The target is an HMA domain-containing protein from Flavobacteriia.

Target sequence: MKTIVLIALLTVVGTAWGQKAPKTQTIVIHTSAECAECEERLESGLNFTKGVSFAELDLETRDVTIKYSTKKMTPEKLRSIINELGYDADGTKAKPEALEKLPSCCKPGGMEKHE

Starting nanobody, numbered sequentially along the chain: QVQLVESGGGPVEAGGSLRLSCAASGRIDSRYFMAWFRQAPGKEREFLSVLRWSRPTASIADSVKGRFTMSRDPAKITVYLQMNGLKPEDTAVYYCAATPPERGRIISDPGAYDDWGQGTQVTVSS

Predicted structure:
């Protein structure tokens, strides 16, 4: 007589969908910001935004590194905030009205070199 | 592709310090992010710190802020993790990782990284 061992397949109910996101995440967003005045403006705008705990622009690469609360903020909202400050954000474009209000060094061609 | 070799792990008593090194070879440029992660037995890989290669400043995970610091040496193409006030809970395999960024990448996520070291074991005894 063969003993039938019922292998109960323990389904690990892993929540593949809706897996709990970390409370904070850090994203890099490429921007059009080119100057020290842009750095101050963009960093201030982001750091005073609810859900943002760190924002640092690297002028060489024009990337902003942002630490944010996943409960309060999303990458899409972050890009929108950057656009409203007058800068492109990854594949999204600055709001025209905000771009017009930028310091001259922050506008396209504003970092023009002089010989 | 970047090759990464961690070193500096080992046994240490609680309250002690270690400095981990991650030597990189291959093409690294100013765009690259370098990161430290760790994985304790039975746990998911945990983010510790990240810096952009062009910048000396690192973003540090809240869980280790004040005890761990990250730095780089461009001449040796090496990043470091200085670990102070070590606790038994810090026992893990420590990994170095590198990636050039793409738009919108979450660089605190292990899935963001293309290149990984083999890891170095840190064991903190009480």
């Amino acid at each position: 007589m063969k003993t039938i061992v019922l292998i109960a397949l323990l389904t690990v109910v892993g929540t593949a969908w809706g897996q709990k996101a970390p409370k904070t995440q850090t994203i890099v967003i490429h921007t059009s910001a080119e100057c020290a005045e842009c750095e101050e403006r963009l960093e201030s705008g982001l750091n005073f935004t609810k859900g943002v705990s760190f924002a640092e622009l690297d002028l060489e690469t024009r990337d902003v590194t942002i630490k944010y609360s996943t409960k309060k903020m999303t990458p899409e909202k972050l890009r929108s905030i950057i656009n409203e400050l007058g800068y492109d954000a990854d594949g999204t474009k600055a709001k025209p009205e905000a771009l017009e209000k930028l310091p001259s060094c922050c506008k396209p061609g504003g970092m023009e070199k002089h010989e | 592709q970047v090759q990464l070799v961690e070193s500096g792990g080992g046994p240490v008593e609680a309250g002690g310090s270690l400095r981990l090194s991650c030597a990189a070879s291959g093409r690294i440029d100013s765009r690259y992010f370098m990161a430290w992660f760790r994985q304790a037995p039975g746990k998911e890989r945990e983010f510790l710190s990240v810096l952009r290669w062009s910048r000396p400043t690192a973003s540090i995970a809240d869980s280790v802020k004040g005890r761990f610091t990250m730095s780089r040496d461009p001449a040796k193409i090496t990043v470091y993790l200085q670990m102070n006030g070590l606790k038994p809970e810090d026992t893990a395999v420590y990994y170095c990782a590198a990636t050039p960024p793409e738009r919108g990448r979450i660089i605190s996520d292990p899935g963001a990284y293309d290149d990984w070291g083999q890891g170095t074991q840190v064991t903190v005894s009480s």

All structures and binding outcomes here are computed rather than measured.

## Mutant 1

Q: What does S108H, in the binder's CDR3, do?

A: Predicted affinity is far lower. Ser108 hydrogen-bonds to the backbone of target Thr26, and the bulkier histidine may not fit so close to that strand. The mutant cannot be placed reliably.

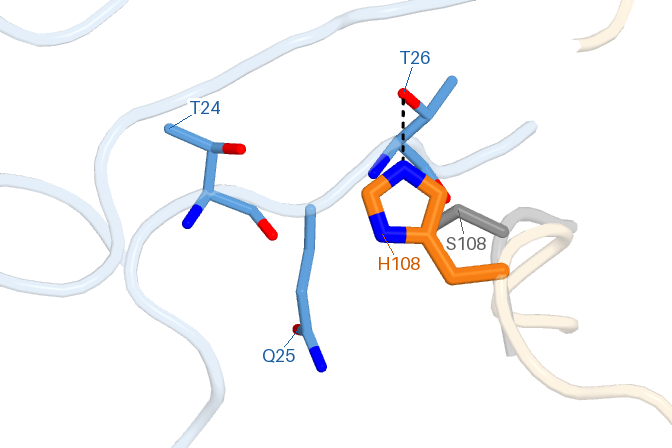
S108H near target Thr24, Gln25 and Thr26, with the old side chain gray, the new one orange and target residues blue. Only one of the repeated predictions is pictured each time, with dashes for its possible hydrogen bonds; the description keeps to bonds found in a majority of the models.

## Mutant 2

Q: How does G104Q+S108G, both in CDR3, fare?

A: The predicted effect is strongly negative. Binder Gly104 hydrogen-bonds through its backbone to target Val28 and Asp90. Glutamine may crowd that spot, while glycine at 108 removes the serine hydroxyl. The pose is uncertain, and either mutation could be responsible.

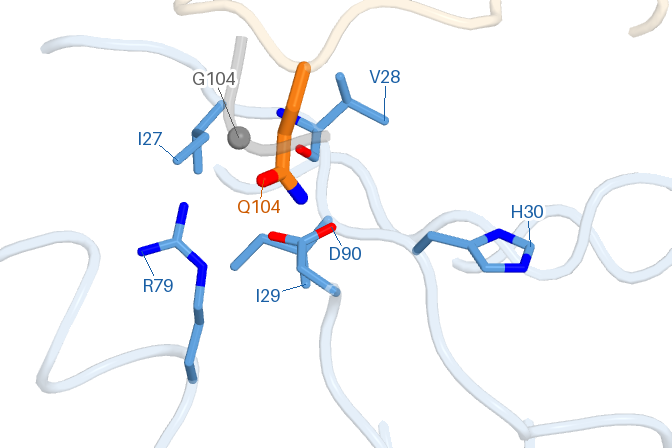
G104Q overlaid on the baseline pose, near target Val28, His30 and Asp90.

## Mutant 3

Q: What follows from F33W in CDR1?

A: It is inferior by the score. Binder Phe33 rests against target Val28, where tryptophan's double ring may be too large, though no dependable pose confirms this.

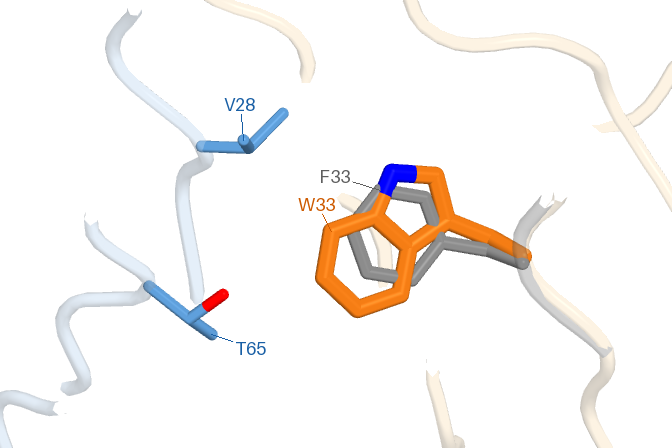
F33W overlaid on the baseline pose, beside target Val28 and Thr65.

## Mutant 4

Q: How does I107F in CDR3 compare with the baseline?

A: Predicted affinity is much lower. Binder Ile107 pairs its backbone with target Thr26 and lies against that residue. The mutant has no clear placement; a rigid ring could push the backbones apart.

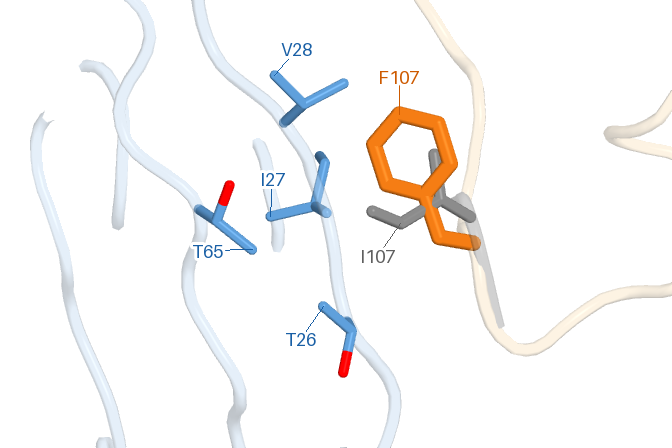
I107F overlaid on the baseline pose, near target Thr26, Val28 and Thr65.

## Mutant 5

Q: What is the effect of R52Q in CDR2?

A: The predicted effect is negative. Binder Arg52 lies against target Asp58, Thr61 and Asp63, forming a salt bridge with Asp63. Neutral glutamine cannot match that charge pairing, and its own contacts are unresolved.

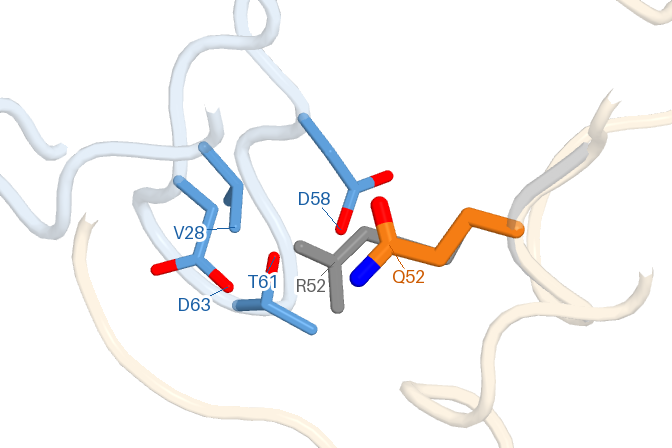
R52Q overlaid on the baseline pose, near target Asp58, Thr61 and Asp63.

## Mutant 6

Q: What about R52V?

A: It is inferior by the score, with no reliable pose. Short, nonpolar valine cannot bridge to target Asp63 either. Both replacements suggest that this acidic patch prefers a positive side chain.

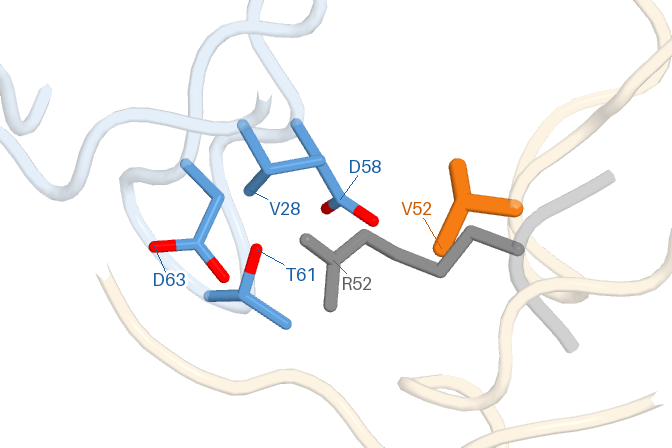
R52V beside target Asp58, Thr61 and Asp63.

## Mutant 7

Q: How does R105K in CDR3 fare?

A: Predicted affinity is higher, and this becomes the baseline. Arginine and lysine are both positive and make the same backbone hydrogen bond with target Val28, so the contacts do not explain the gain.

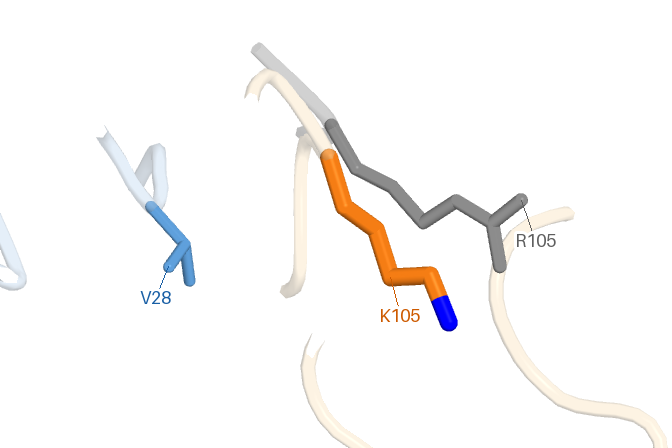
R105K beside target Val28.

## Mutant 8

Q: What does T57Y+G104Y, spanning CDR2 and CDR3, do?

A: The pair is far inferior by the score. In the baseline, binder Thr57 touches target Phe54, and binder Gly104 pairs with target Val28. Either tyrosine might be too bulky, but the mutant's binding geometry is unclear.

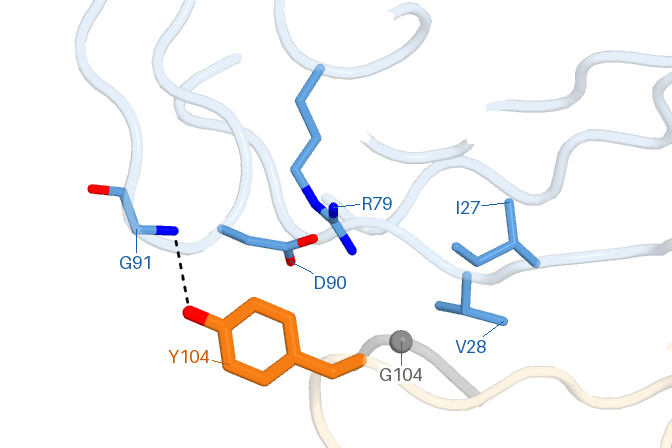
G104Y near target Ile27, Val28, Arg79 and Asp90.

## Mutant 9

Q: What happens with F33Y in CDR1?

A: The predicted effect is positive, and the mutation is kept. Tyrosine preserves the ring's contact with target Val28 while adding packing and a hydrogen bond with target Thr65, so its hydroxyl appears to suit this polar neighbor. Elsewhere, binder Arg52 gains a salt bridge to target Asp58, and binder Arg55 a hydrogen bond to the backbone of target Leu57.

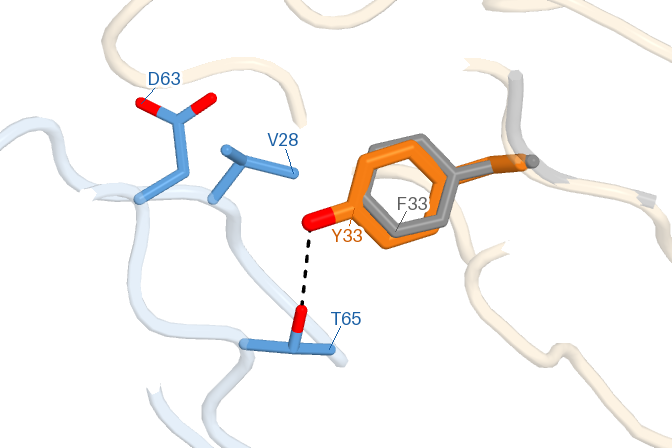
F33Y beside target Val28, Asp63 and Thr65.

## Mutant 10

Q: How does S30N in CDR1 compare?

A: Predicted affinity is about unchanged, so the baseline stays. Serine only grazes target Glu60, whereas asparagine hydrogen-bonds to it. That bond may merely replace bonds to water.

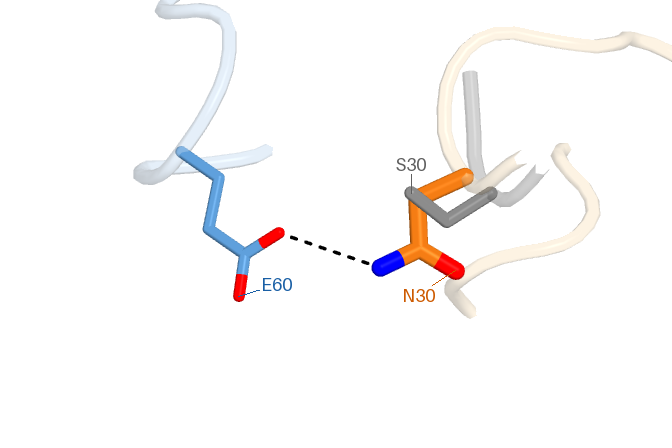
S30N beside target Glu60.

## Mutant 11

Q: What comes of Y33I+I107L, in CDR1 and CDR3?

A: The predicted effect is sharply negative, and no trustworthy pose emerges. Isoleucine lacks the ring and hydroxyl with which binder Tyr33 meets target Val28 and Thr65. Leucine branches differently from binder Ile107 and may fit target Thr26 and Val28 less well. Their effects cannot be separated.

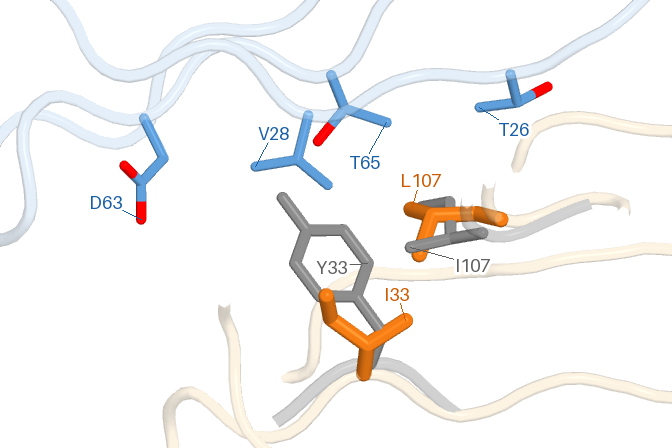
Y33I+I107L overlaid on the baseline pose, near target Thr26, Val28 and Thr65.

## Mutant 12

Q: What does R55K in CDR2 do?

A: Superior by the score, it becomes the baseline. Lysine keeps the salt bridge to target Glu39, the packing against target Glu56 and the hydrogen bond to the backbone of target Leu57. It loses arginine's salt bridge to Glu56, so the contacts leave the improvement unexplained.

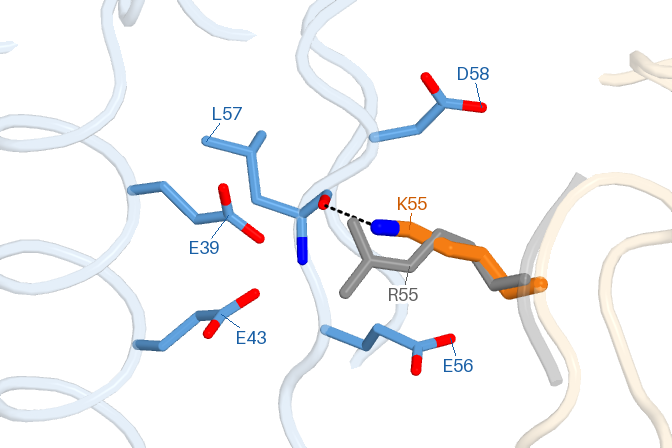
R55K near target Glu39, Glu56 and Leu57.

## Mutant 13

Q: How does G104F+S108Q in CDR3 fare?

A: Predicted affinity is far lower. Binder Gly104 pairs with target Val28, while binder Ser108 nestles against target Gln25 and Thr26 and bonds to the latter's backbone. Added bulk at either position could disrupt this close fit, although the new contacts are uncertain.

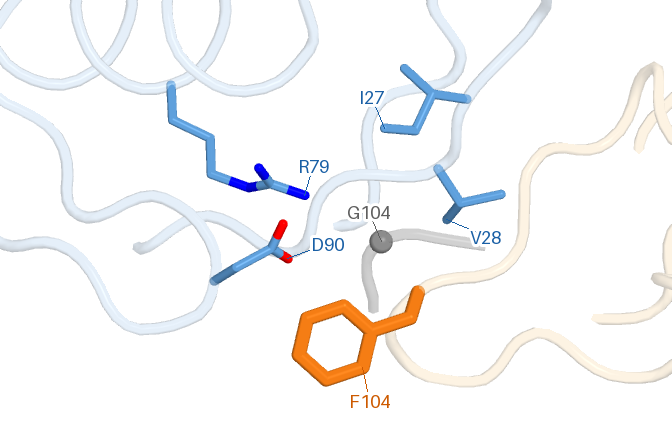
G104F overlaid on the baseline pose, near target Val28, Arg79 and Asp90.

## Mutant 14

Q: What is the effect of K105T+I107V in CDR3?

A: The predicted effect is positive, and both mutations join the baseline. Their backbone bonds to target Val28 and Thr26 persist, though the smaller valine no longer touches Val28. Binder Pro101 now meets target Val28, binder Val50 meets target Thr26, and binder Ser108 adds a backbone bond with Thr26. Binder Arg31 loses contact with target Thr61. Smaller side chains may let the loop settle closer, but neither mutation can be credited alone.

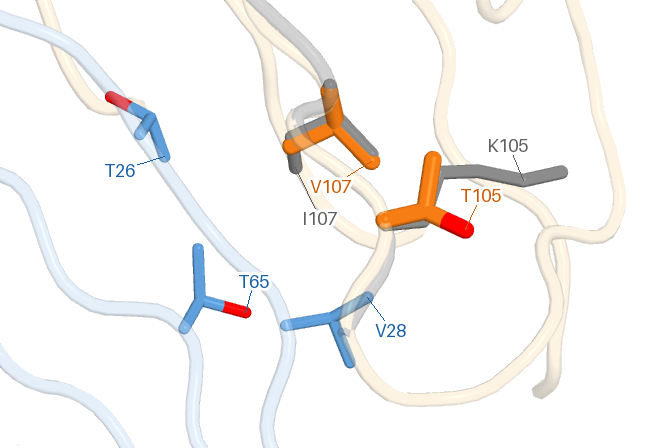
K105T+I107V beside target Thr26, Val28 and Thr65.

## Mutant 15

Q: What happens with Y33W+T57N, in CDR1 and CDR2?

A: This mutant is far inferior by the score and lacks a convincing pose. Tryptophan removes the tyrosine hydroxyl beside target Thr65 and was unfavorable alone earlier. Asparagine may also disturb binder Thr57's packing with target Phe54 and hydrogen bond to target Glu56.

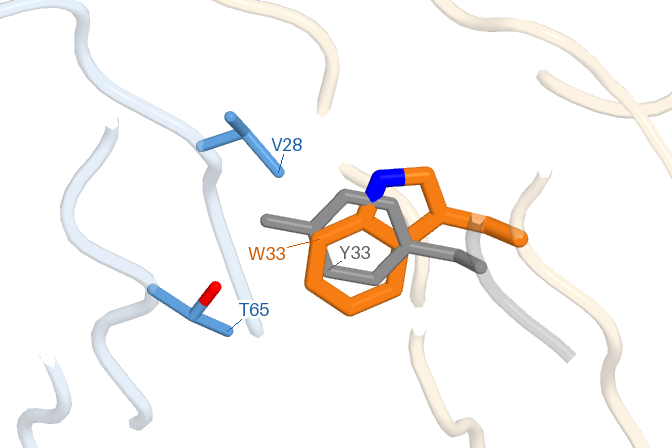
Y33W beside target Val28 and Thr65.

## Mutant 16

Q: How does T105I in CDR3 compare?

A: Predicted affinity is much lower. Isoleucine keeps the backbone bond with target Val28 and now packs against it, as does binder Val107, while binder Pro101 loses that contact. This reshuffling does not readily explain so large a drop.

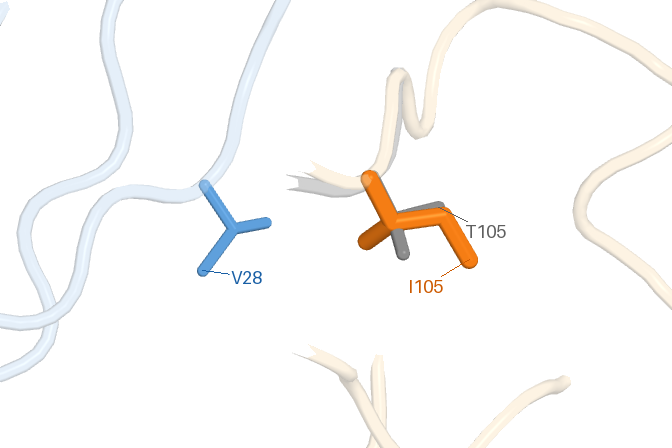
T105I beside target Val28.

## Mutant 17

Q: What does S59A in CDR2 do?

A: The predicted effect is roughly neutral, and serine stays. Alanine gives up a hydrogen bond to target Thr26, still touches target Phe54 and newly meets target Lys67. The loss and gain may offset each other.

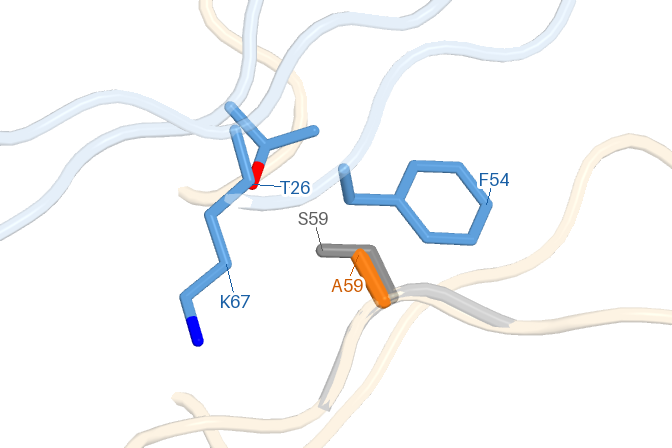
S59A near target Thr26, Phe54 and Lys67.

## What the target wants

The best design is mutant 14, which carries F33Y+R55K+R105T+I107V relative to the start and has far higher predicted affinity.

Final sequence: QVQLVESGGGPVEAGGSLRLSCAASGRIDSRYYMAWFRQAPGKEREFLSVLRWSKPTASIADSVKGRFTMSRDPAKITVYLQMNGLKPEDTAVYYCAATPPERGTIVSDPGAYDDWGQGTQVTVSS

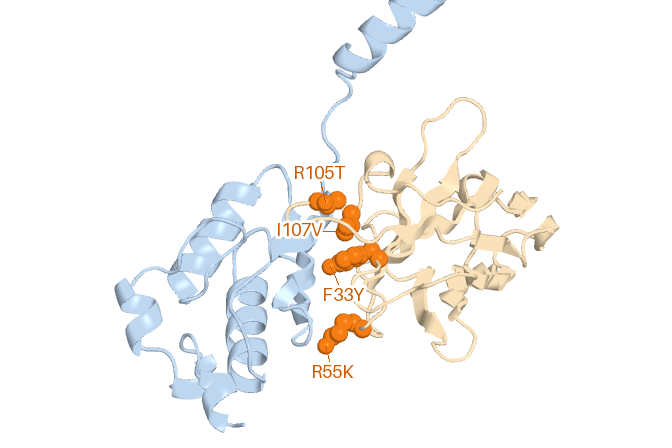
The final complex, with the target pale blue, the binder pale orange and side chains that differ from the start as orange spheres.

The predictions favor a CDR3 whose residues 104 to 108 pair their backbone with the target strand at Thr26 and Val28. Compact residues suit this pairing: Gly104, Thr105 together with Val107, and Ser108. Binder Ile106 adds packing against target Gln25 and Ile27.

At binder position 33 they favor tyrosine, which reaches both target Val28 and Thr65. In CDR2 they favor positive charge, with Arg52 facing target Asp58 and Asp63, and Lys55 facing target Glu39. Binder Thr57 and Ser59 cover target Phe54, and framework Asp62, never varied, forms a salt bridge with target Lys67.

The predictions argue against neutral residues at binder position 52, tryptophan at 33, isoleucine at 105, phenylalanine at 107 and histidine at 108. Bulk at 104 also looks unfavorable, though it was only tested alongside other mutations. An extra contact, as at 30 or 105, does not by itself raise predicted affinity.